Designing a nanobody against a cupin protein from Minwuia

The target was a cupin domain-containing protein from Minwuia, possibly just one domain of it, and the starting design was a nanobody of 115 residues.

Target sequence: MAMTEHARATADACYMIDTGAQRFRAHDTADFWPKMMAGEIEGEALVSFFRMESDFPHWEMHPEGDELFVLHSGEIKVVLEQDGAETVFRLKARQTCVIPRGAWHFAYCVAPGDLTVITFGEGTQHRAVDGAPGTAA

Starting nanobody: QVQLVESGGALVQPGGSLRLSCAASGFTDDAPLYRWYRQAPGKEREWVAGMLTFLDLTSYEDSVKGRFTISRDDARNTVYLQMNSLKPEDTAVYYCNVKGSKDYWGQGTQVTVSS

Folding the sequences together gives this model.
């Protein structure tokens, strides 16, 4: 029974929320994206666990649903961009925020820490980071 | 107005090679998932290959691993499937698929492997 233990390390697992079946579907982190490409993943929202040690590599936008950040430790600076307007705020340990559907977002790692992300990720888009988002004085 | 147009399907001998193209238009930046599917007569459509752009990750169905390669040319907004060492069981209509807010499909291109 080594594949499914009652307690799993956050580095080794992610979970799909299947709202139709009312189930959390566990996946090994290493297998998730290959299965996603093959169309073998059921569910609408992904629960992911990250160790944040560097800035986000890209801007992201989720057109079909919100994303929830839960920061357990460390500190990040979140930059939201929607309709040409920019919002910048810090997220500190034991704080949460919602990334609204349709908003582009990016985050700087201010201090390393652990982040849980819950994403309604259908249709997610990425955009390269140019310049220094959220640093206009 | 997303459109996908496949091309490159042909009749080839066993052991031959083909490159399929899928020209994409109407997409915003960086669609996350490109796939190729195929459907032989009387069979269900099956996944062949996939590419996640934000992870630079590709994956293949077992029977095509090492023979087929998916790639993308961002400048031409085109996805390719390079098919080498073709076998008669590769005979099918090949479909390009892009996963965005919904699935988008091309019309298909016929590949026939026969001596």
């Amino acid at each position: 029974m080594a594949m499914t233990e009652h307690a799993r390390a956050t580095a080794d697992a992610c979970y799909m929320i299947d709202t139709g079946a009312q189930r959390f579907r566990a996946h090994d982190t290493a297998d998730f994206w290959p299965k996603m490409m093959a169309g073998e993943i059921e569910g609408e929202a992904l629960v992911s666990f990250f160790r944040m040690e560097s800035d986000f590599p890209h801007w992201e936008m989720h057109p079909e649903g919100d994303e929830l950040f839960v920061l357990h430790s460390g500190e990040i600076k979140v930059v939201l961009e929607q309709d040409g307007a920019e919002t910048v705020f810090r997220l500190k340990a034991r704080q949460t925020c919602v990334i609204p559907r349709g908003a582009w977002h990016f985050a700087y790692c201010v201090a390393p820490g652990d982040l849980t992300v819950i994403t309604f990720g259908e249709g997610t888009q990425h955009r390269a980071v140019d310049g220094a988002p959220g640093t206009a004085a | 107005q997303v459109q996908l147009v496949e091309s490159g399907g042909a009749l080839v001998q066993p052991g031959g090679s083909l490159r399929l193209s899928c020209a994409a238009s109407g997409f915003t930046d960086d669609a996350p998932l490109y796939r190729w599917y195929r459907q032989a007569p009387g069979k269900e459509r099956e996944w062949v290959a996939g590419m996640l752009t934000f992870l630079d990750l590709t994956s293949y169905e077992d029977s095509v691993k090492g023979r087929f390669t998916i790639s993308r040319d961002d400048a031409r907004n085109t996805v390719y499937l390079q098919m080498n060492s073709l076998k008669p069981e590769d005979t099918a209509v090949y479909y390009c698929n892009v996963k965005g807010s919904k699935d988008y499909w091309g019309q298909g291109t016929q590949v026939t492997v026969s001596s």

All structures and binding outcomes here came from computation, and none was measured. Numbering runs sequentially along each chain, without an antibody scheme.

The nanobody began against a target helix bearing Trp33, Pro34, Met37 and Ala38. Its CDR2 loop supplied Leu52, Phe54, Leu55, Leu57 and Ser59, which gathered around that helix, with Phe54 also reaching the target's His126. Leu33 in CDR1 leaned on target Met37, while framework Trp47 touched Met37 and Ala38 and hydrogen-bonded to the Met37 backbone. In CDR3, Lys99 formed a salt bridge with the target's Glu122.

A script chose the mutations, all in the nanobody, and each round was compared with the best design so far, called the baseline.

Round 1. F54W enlarged the aromatic residue lying against target Trp33 and His126, and S101I replaced a CDR3 serine that grazed target Glu64 and Gly123. Predicted affinity rose, and both mutations entered the baseline. Trp54 kept the same partners, while Ile101 settled against target Gln125. The broader ring and the new branched side chain may each have buried more surface, though their contributions could not be separated.

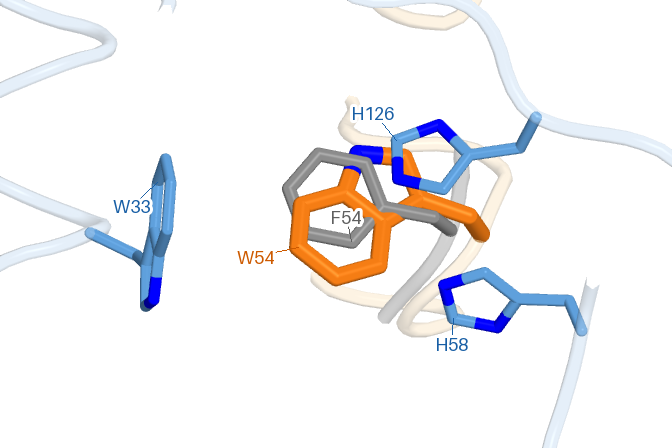
F54W beside target Trp33, His58 and His126, with the old side chain gray, the new one orange and target residues blue. The close-ups each come from a single predicted structure, whose polar contacts are dashed; a bond that most other predictions lack is treated as absent in the text.

Round 2. L33Y and L52K changed leucines that rested on target Met37, with Leu52 also touching target Trp33. The variant ranked far lower and was dropped. No reliable pose emerged. A charged lysine would probably be costly in this greasy patch, and tyrosine may have been too large.

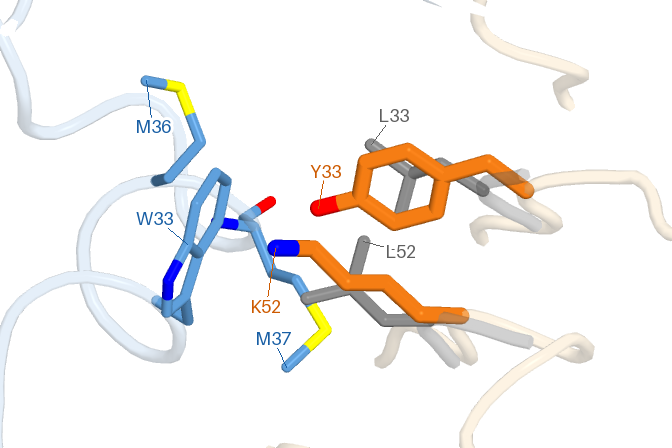
L52K and L33Y, laid onto the earlier pose, with target Trp33, Met36 and Met37.

Round 3. R35G removed a CDR1 arginine at the fringe of target Met36 and Met37, while L55V shortened a leucine lying on target Trp33. This was a poorer predicted binder, so the baseline stood. Neither new residue kept a steady contact, the pose shifted, and the nanobody's Lys99 lost its salt bridge to Glu122. Trimming these side chains may have removed support that held the nanobody in position.

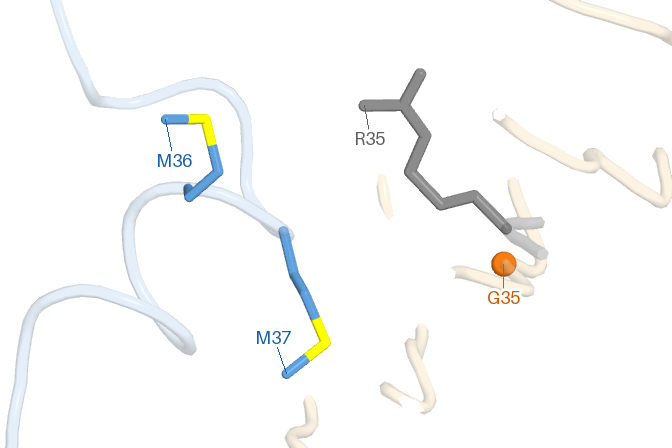
R35G near target Met36 and Met37.

Round 4. D30A took away a CDR1 aspartate that brushed target Gln125, and L57M replaced a leucine then resting on target Pro34 and Met37. The design was predicted to bind more tightly and became the baseline. Ala30 had no lasting contact, but Met57 touched target Trp33 as well as Pro34 and Met37. Methionine's flexible, unbranched chain plausibly followed the helix surface better, although losing the aspartate could also have helped.

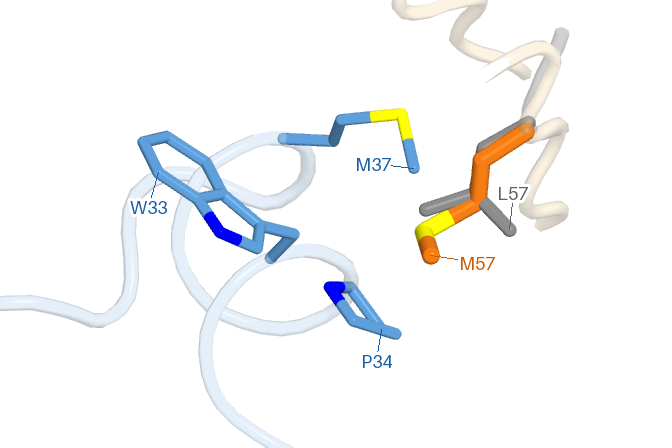
L57M with target Trp33, Pro34 and Met37.

Round 5. P32L altered a CDR1 proline in light contact with target Thr124, Gln125 and His126. Alongside it, M57E put an acid in place of the methionine spanning Trp33, Pro34 and Met37 on the helix. Predicted affinity fell sharply, and neither mutation was kept. The model found no convincing placement, perhaps because a carboxylate would give up water there without gaining a polar partner.

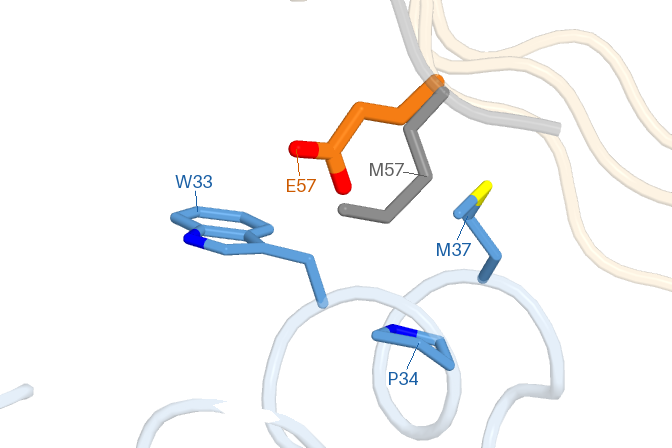
M57E with target Trp33, Pro34 and Met37.

Round 6. L52I rearranged the side chain touching target Trp33 and Met37, and S59L enlarged a serine sitting against target Pro34 and Met37. The result was a much poorer predicted binder, leaving the baseline unchanged. Its pose was uncertain. Both replacements were hydrophobic, so shape was a likely problem: isoleucine branches closer to the backbone than leucine, and position 59 may have had little spare room.

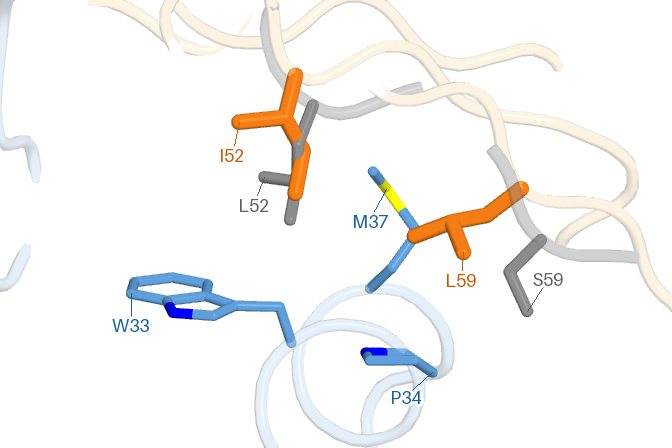
L52I and S59L with target Trp33, Pro34 and Met37.

Round 7. D29E lengthened a CDR1 acid that skimmed target Arg127, while R35W put a large aromatic in place of the arginine bordering target Met37. The pair ranked far lower and was discarded. No dependable complex was modelled. A rigid tryptophan could have crowded the helix, but the faint original contacts did little to explain so large a drop.

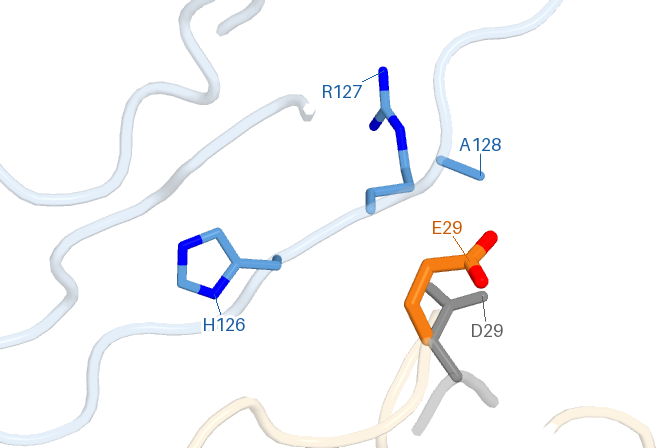
D29E near target His126, Arg127 and Ala128.

Round 8. P32R introduced a positive charge at the proline beside target Thr124, Gln125 and His126, and L52G deleted the side chain covering target Trp33 and Met37. Binding was predicted to be much weaker, and the baseline stayed. The nanobody had no well-defined pose. Glycine probably left a hollow over the helix and loosened CDR2, while the arginine's part remained unclear.

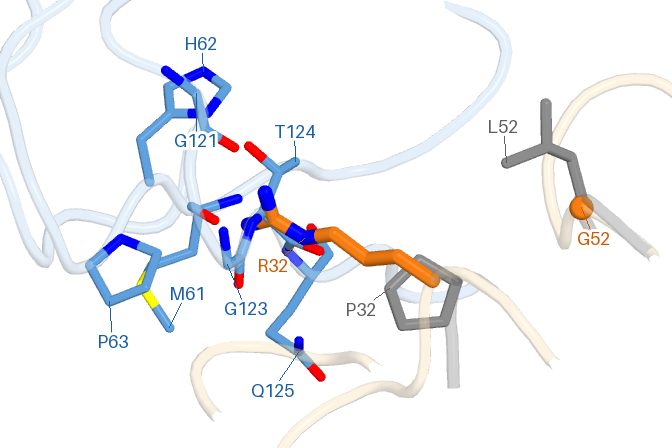
P32R and L52G, laid onto the earlier pose, with target Pro63, Thr124, Gln125 and their neighbors.

Round 9. P32L returned with L52A, again changing the proline near target residues 124 to 126 and the leucine on target Trp33 and Met37. Predicted affinity fell, so both were set aside. Leu32 made no steady contact and Ala52 only grazed Met37, although the nanobody's Ala31 came to rest on target His126. Alanine was probably too short to replace leucine's packing. That P32L allowed a pose here also cast more suspicion on M57E in round 5.

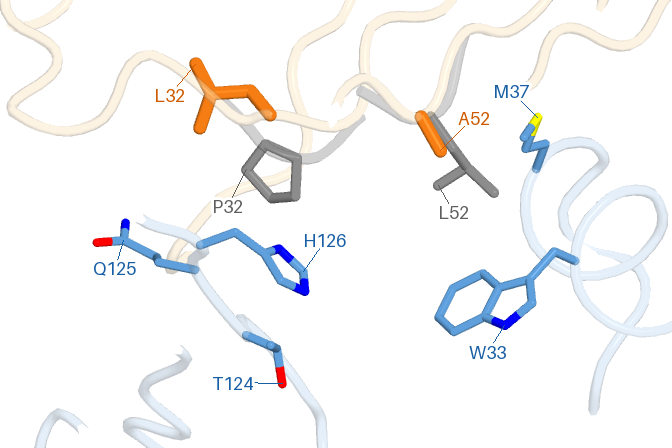
L52A and P32L with target Trp33, Met37, Thr124, Gln125 and His126.

Round 10. W54L removed the ring against target Trp33 and His126, while S59F added one at the serine beside target Pro34 and Met37. This variant ranked far below the baseline and went no further. It could not be placed with confidence. Lost aromatic packing at 54, crowding at 59, or both could have been responsible.

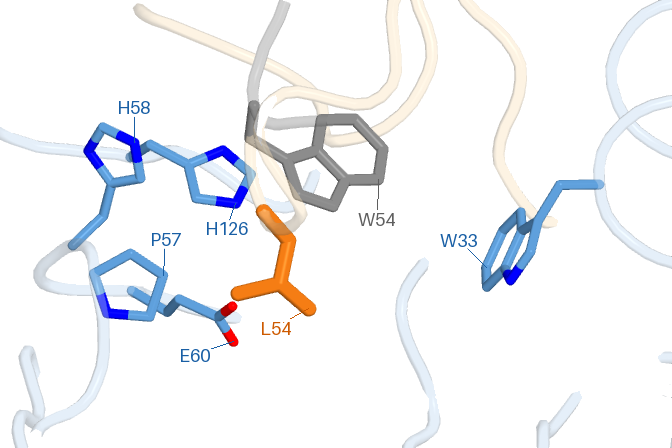
W54L among target Trp33, Pro57, His58, Glu60 and His126.

Round 11. G50M added a side chain to a CDR2 glycine just within reach of target Met37, and M57W enlarged the methionine on target Trp33, Pro34 and Met37. Predicted affinity dropped steeply, and the pair was rejected. There was no trustworthy pose to inspect. Both mutations added bulk near Met37, where there may have been no space for it.

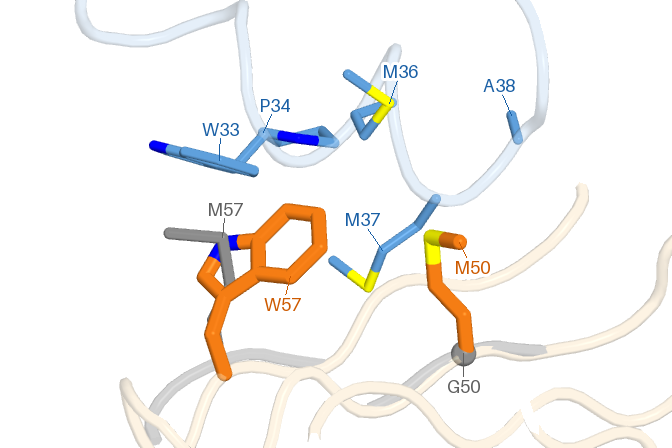
M57W and G50M, laid onto the earlier pose, with target Trp33, Pro34, Met36, Met37 and Ala38.

Round 12. W54D swapped the tryptophan on target Trp33 and His126 for a small acid, and M57F made the methionine along the helix aromatic. The design was predicted to bind far more weakly and was not retained. Its position on the target was unresolved. Aspartate offered little to cover a tryptophan, and phenylalanine may have been too rigid for the space methionine filled.

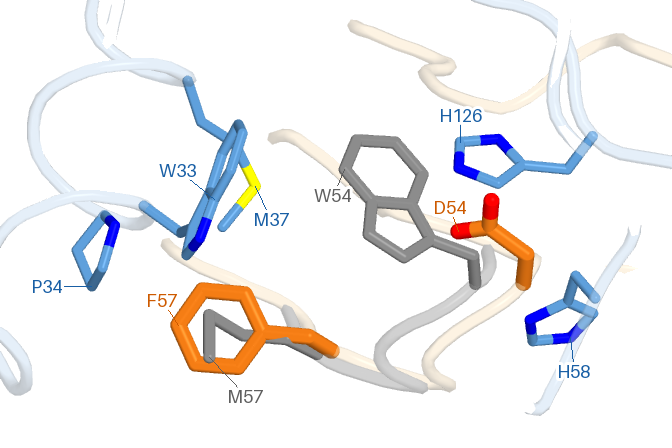
W54D and M57F, laid onto the earlier pose, with target Trp33, Pro34, Met37, His58 and His126.

Round 13. W54L again replaced the ring on target Trp33 and His126, now with G100T at a CDR3 glycine whose backbone hydrogen-bonded to target Gln125. The variant ranked lower, and the baseline held. Leu54 touched target Glu60 and His126 but left Trp33, while Thr100 lost the hydrogen bond and merely brushed Glu122 and Gly123. Elsewhere in the nanobody, the Thr53 backbone bonded to His126, Ile101 traded Gln125 for Glu64, and Met57 let go of Pro34. The new contacts apparently did not repay the losses. Since W54L permitted a pose here, S59F looked the likelier disruption in round 10.

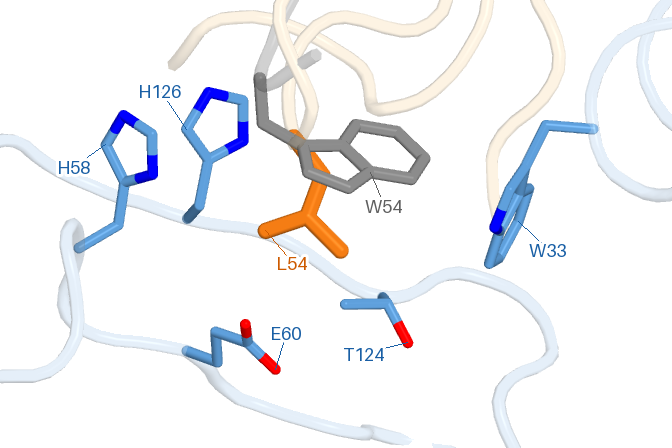
W54L with target Trp33, His58, Glu60, Thr124 and His126.

Round 14. P32E placed an acid at the proline skirting target Thr124, Gln125 and His126, and G100S changed the glycine bonded to target Gln125. This was a better predicted binder, and both mutations were carried forward. Glu32 lay against Gln125 and hydrogen-bonded to the backbone and side chain of His126. Ser100 only grazed Gly123 and Gln125, but the nanobody's Ala30 gained a backbone hydrogen bond to Gln125. Glutamate's reach and hydrogen-bond acceptors likely suited this polar strand, though it was never tested without Ser100.

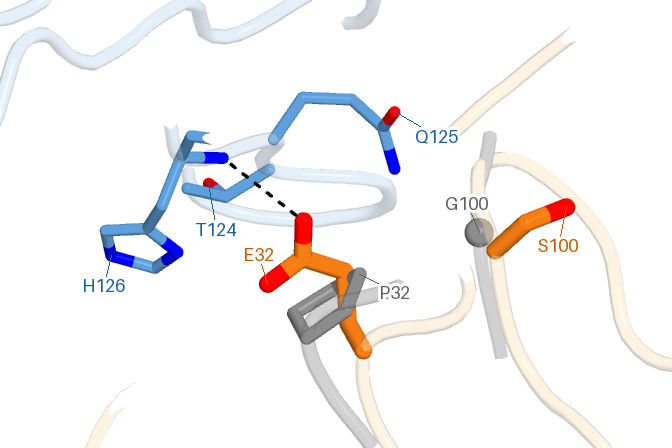
P32E and G100S with target Thr124, Gln125 and His126.

Round 15. D29Q neutralized an aspartate now at the edge of target Gln125, while A30L enlarged the alanine whose backbone bonded to that same residue. Predicted affinity declined, and neither was adopted. Gln29 stayed peripheral, and Leu30 lost the bond, only brushing Gln125 and His126. The nanobody's Ser100 picked up a backbone hydrogen bond to Gln125, apparently without making up the difference. The larger leucine may have nudged CDR1 out of alignment.

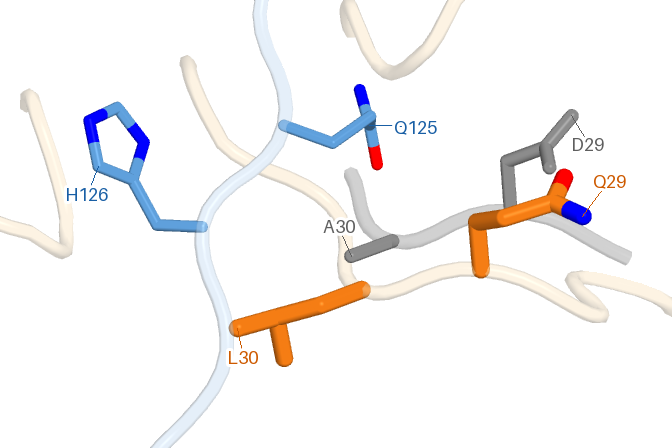
A30L and D29Q beside target Gln125 and His126.

Round 16. E32W replaced the glutamate engaging target Gln125 and His126, and T58M changed a CDR2 threonine on the margin of target Met37. Weaker binding was predicted, so the baseline remained. Trp32 made only glancing contact with target Gly123 and Thr124, and Met58 stayed marginal. The nanobody's Arg35 also lost a hydrogen bond it had been making to the Met37 backbone, and Met57 slipped off Trp33. Tryptophan's inability to accept hydrogen bonds as glutamate did was a plausible cause.

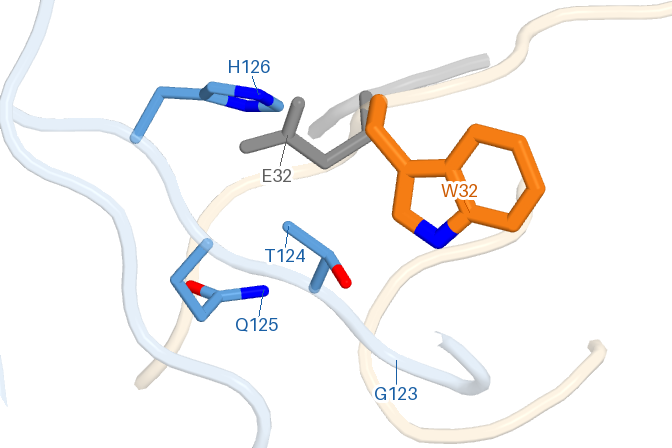
E32W with target Gly123, Thr124, Gln125 and His126.

Round 17. E32N shortened and neutralized the glutamate bonded to target His126, while S59D put a charge at the serine against target Pro34 and Met37. The variant ranked far lower and was left behind. Asn32 bonded to the target's Thr124 backbone instead of His126, and Asp59 kept Met37 but lost Pro34. Asparagine may have been too short to reach His126, and aspartate probably sat poorly beside the nonpolar helix face.

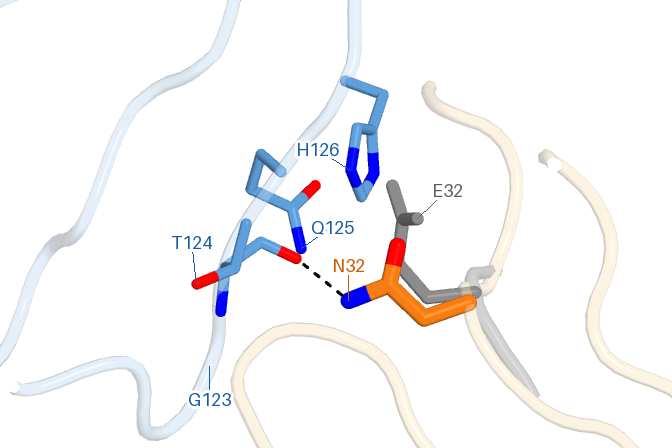
E32N with target Gly123, Thr124, Gln125 and His126.

The best design overall came from round 14 and carried D30A, P32E, F54W, L57M, G100S and S101I. It ranked far higher than the start, with a confidently predicted interface.

Final nanobody: QVQLVESGGALVQPGGSLRLSCAASGFTDAAELYRWYRQAPGKEREWVAGMLTWLDMTSYEDSVKGRFTISRDDARNTVYLQMNSLKPEDTAVYYCNVKSIKDYWGQGTQVTVSS

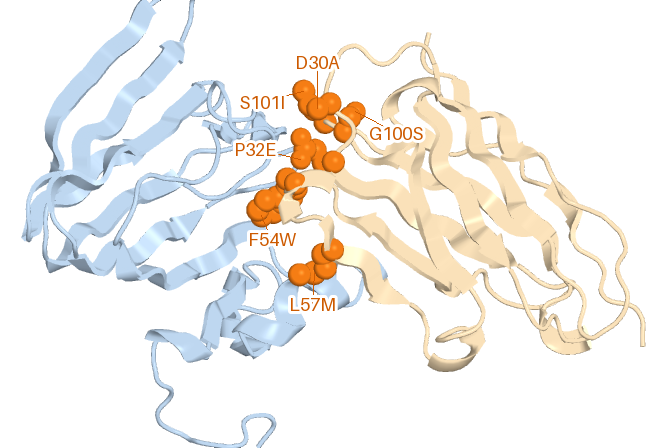
The final complex, with the target pale blue, the nanobody pale orange and side chains that differ from the start as orange spheres.

Because mutations came in pairs, preferences at single positions remained inferences. On the target's Trp33, Pro34 and Met37, the predictions favored closely fitted nonpolar side chains: nanobody leucines at 33, 52 and 55, tryptophan at 54 and flexible methionine at 57. They also favored keeping Gly50 and Ser59 small, with Arg35 and the unvaried Trp47 bonding to the Met37 backbone.

Around the target's Glu122, Gln125 and His126, the predictions favored more polar partners: nanobody Glu32 for hydrogen bonds, a small Ala30 with its backbone available, and Lys99 for the salt bridge. Ile101 added packing against target Pro63 and Gln125. They argued against new charges at nanobody positions 52, 54, 57 and 59, extra bulk beside target Met37, shrinking the side chains that covered target Trp33, and giving up Glu32's hold on His126.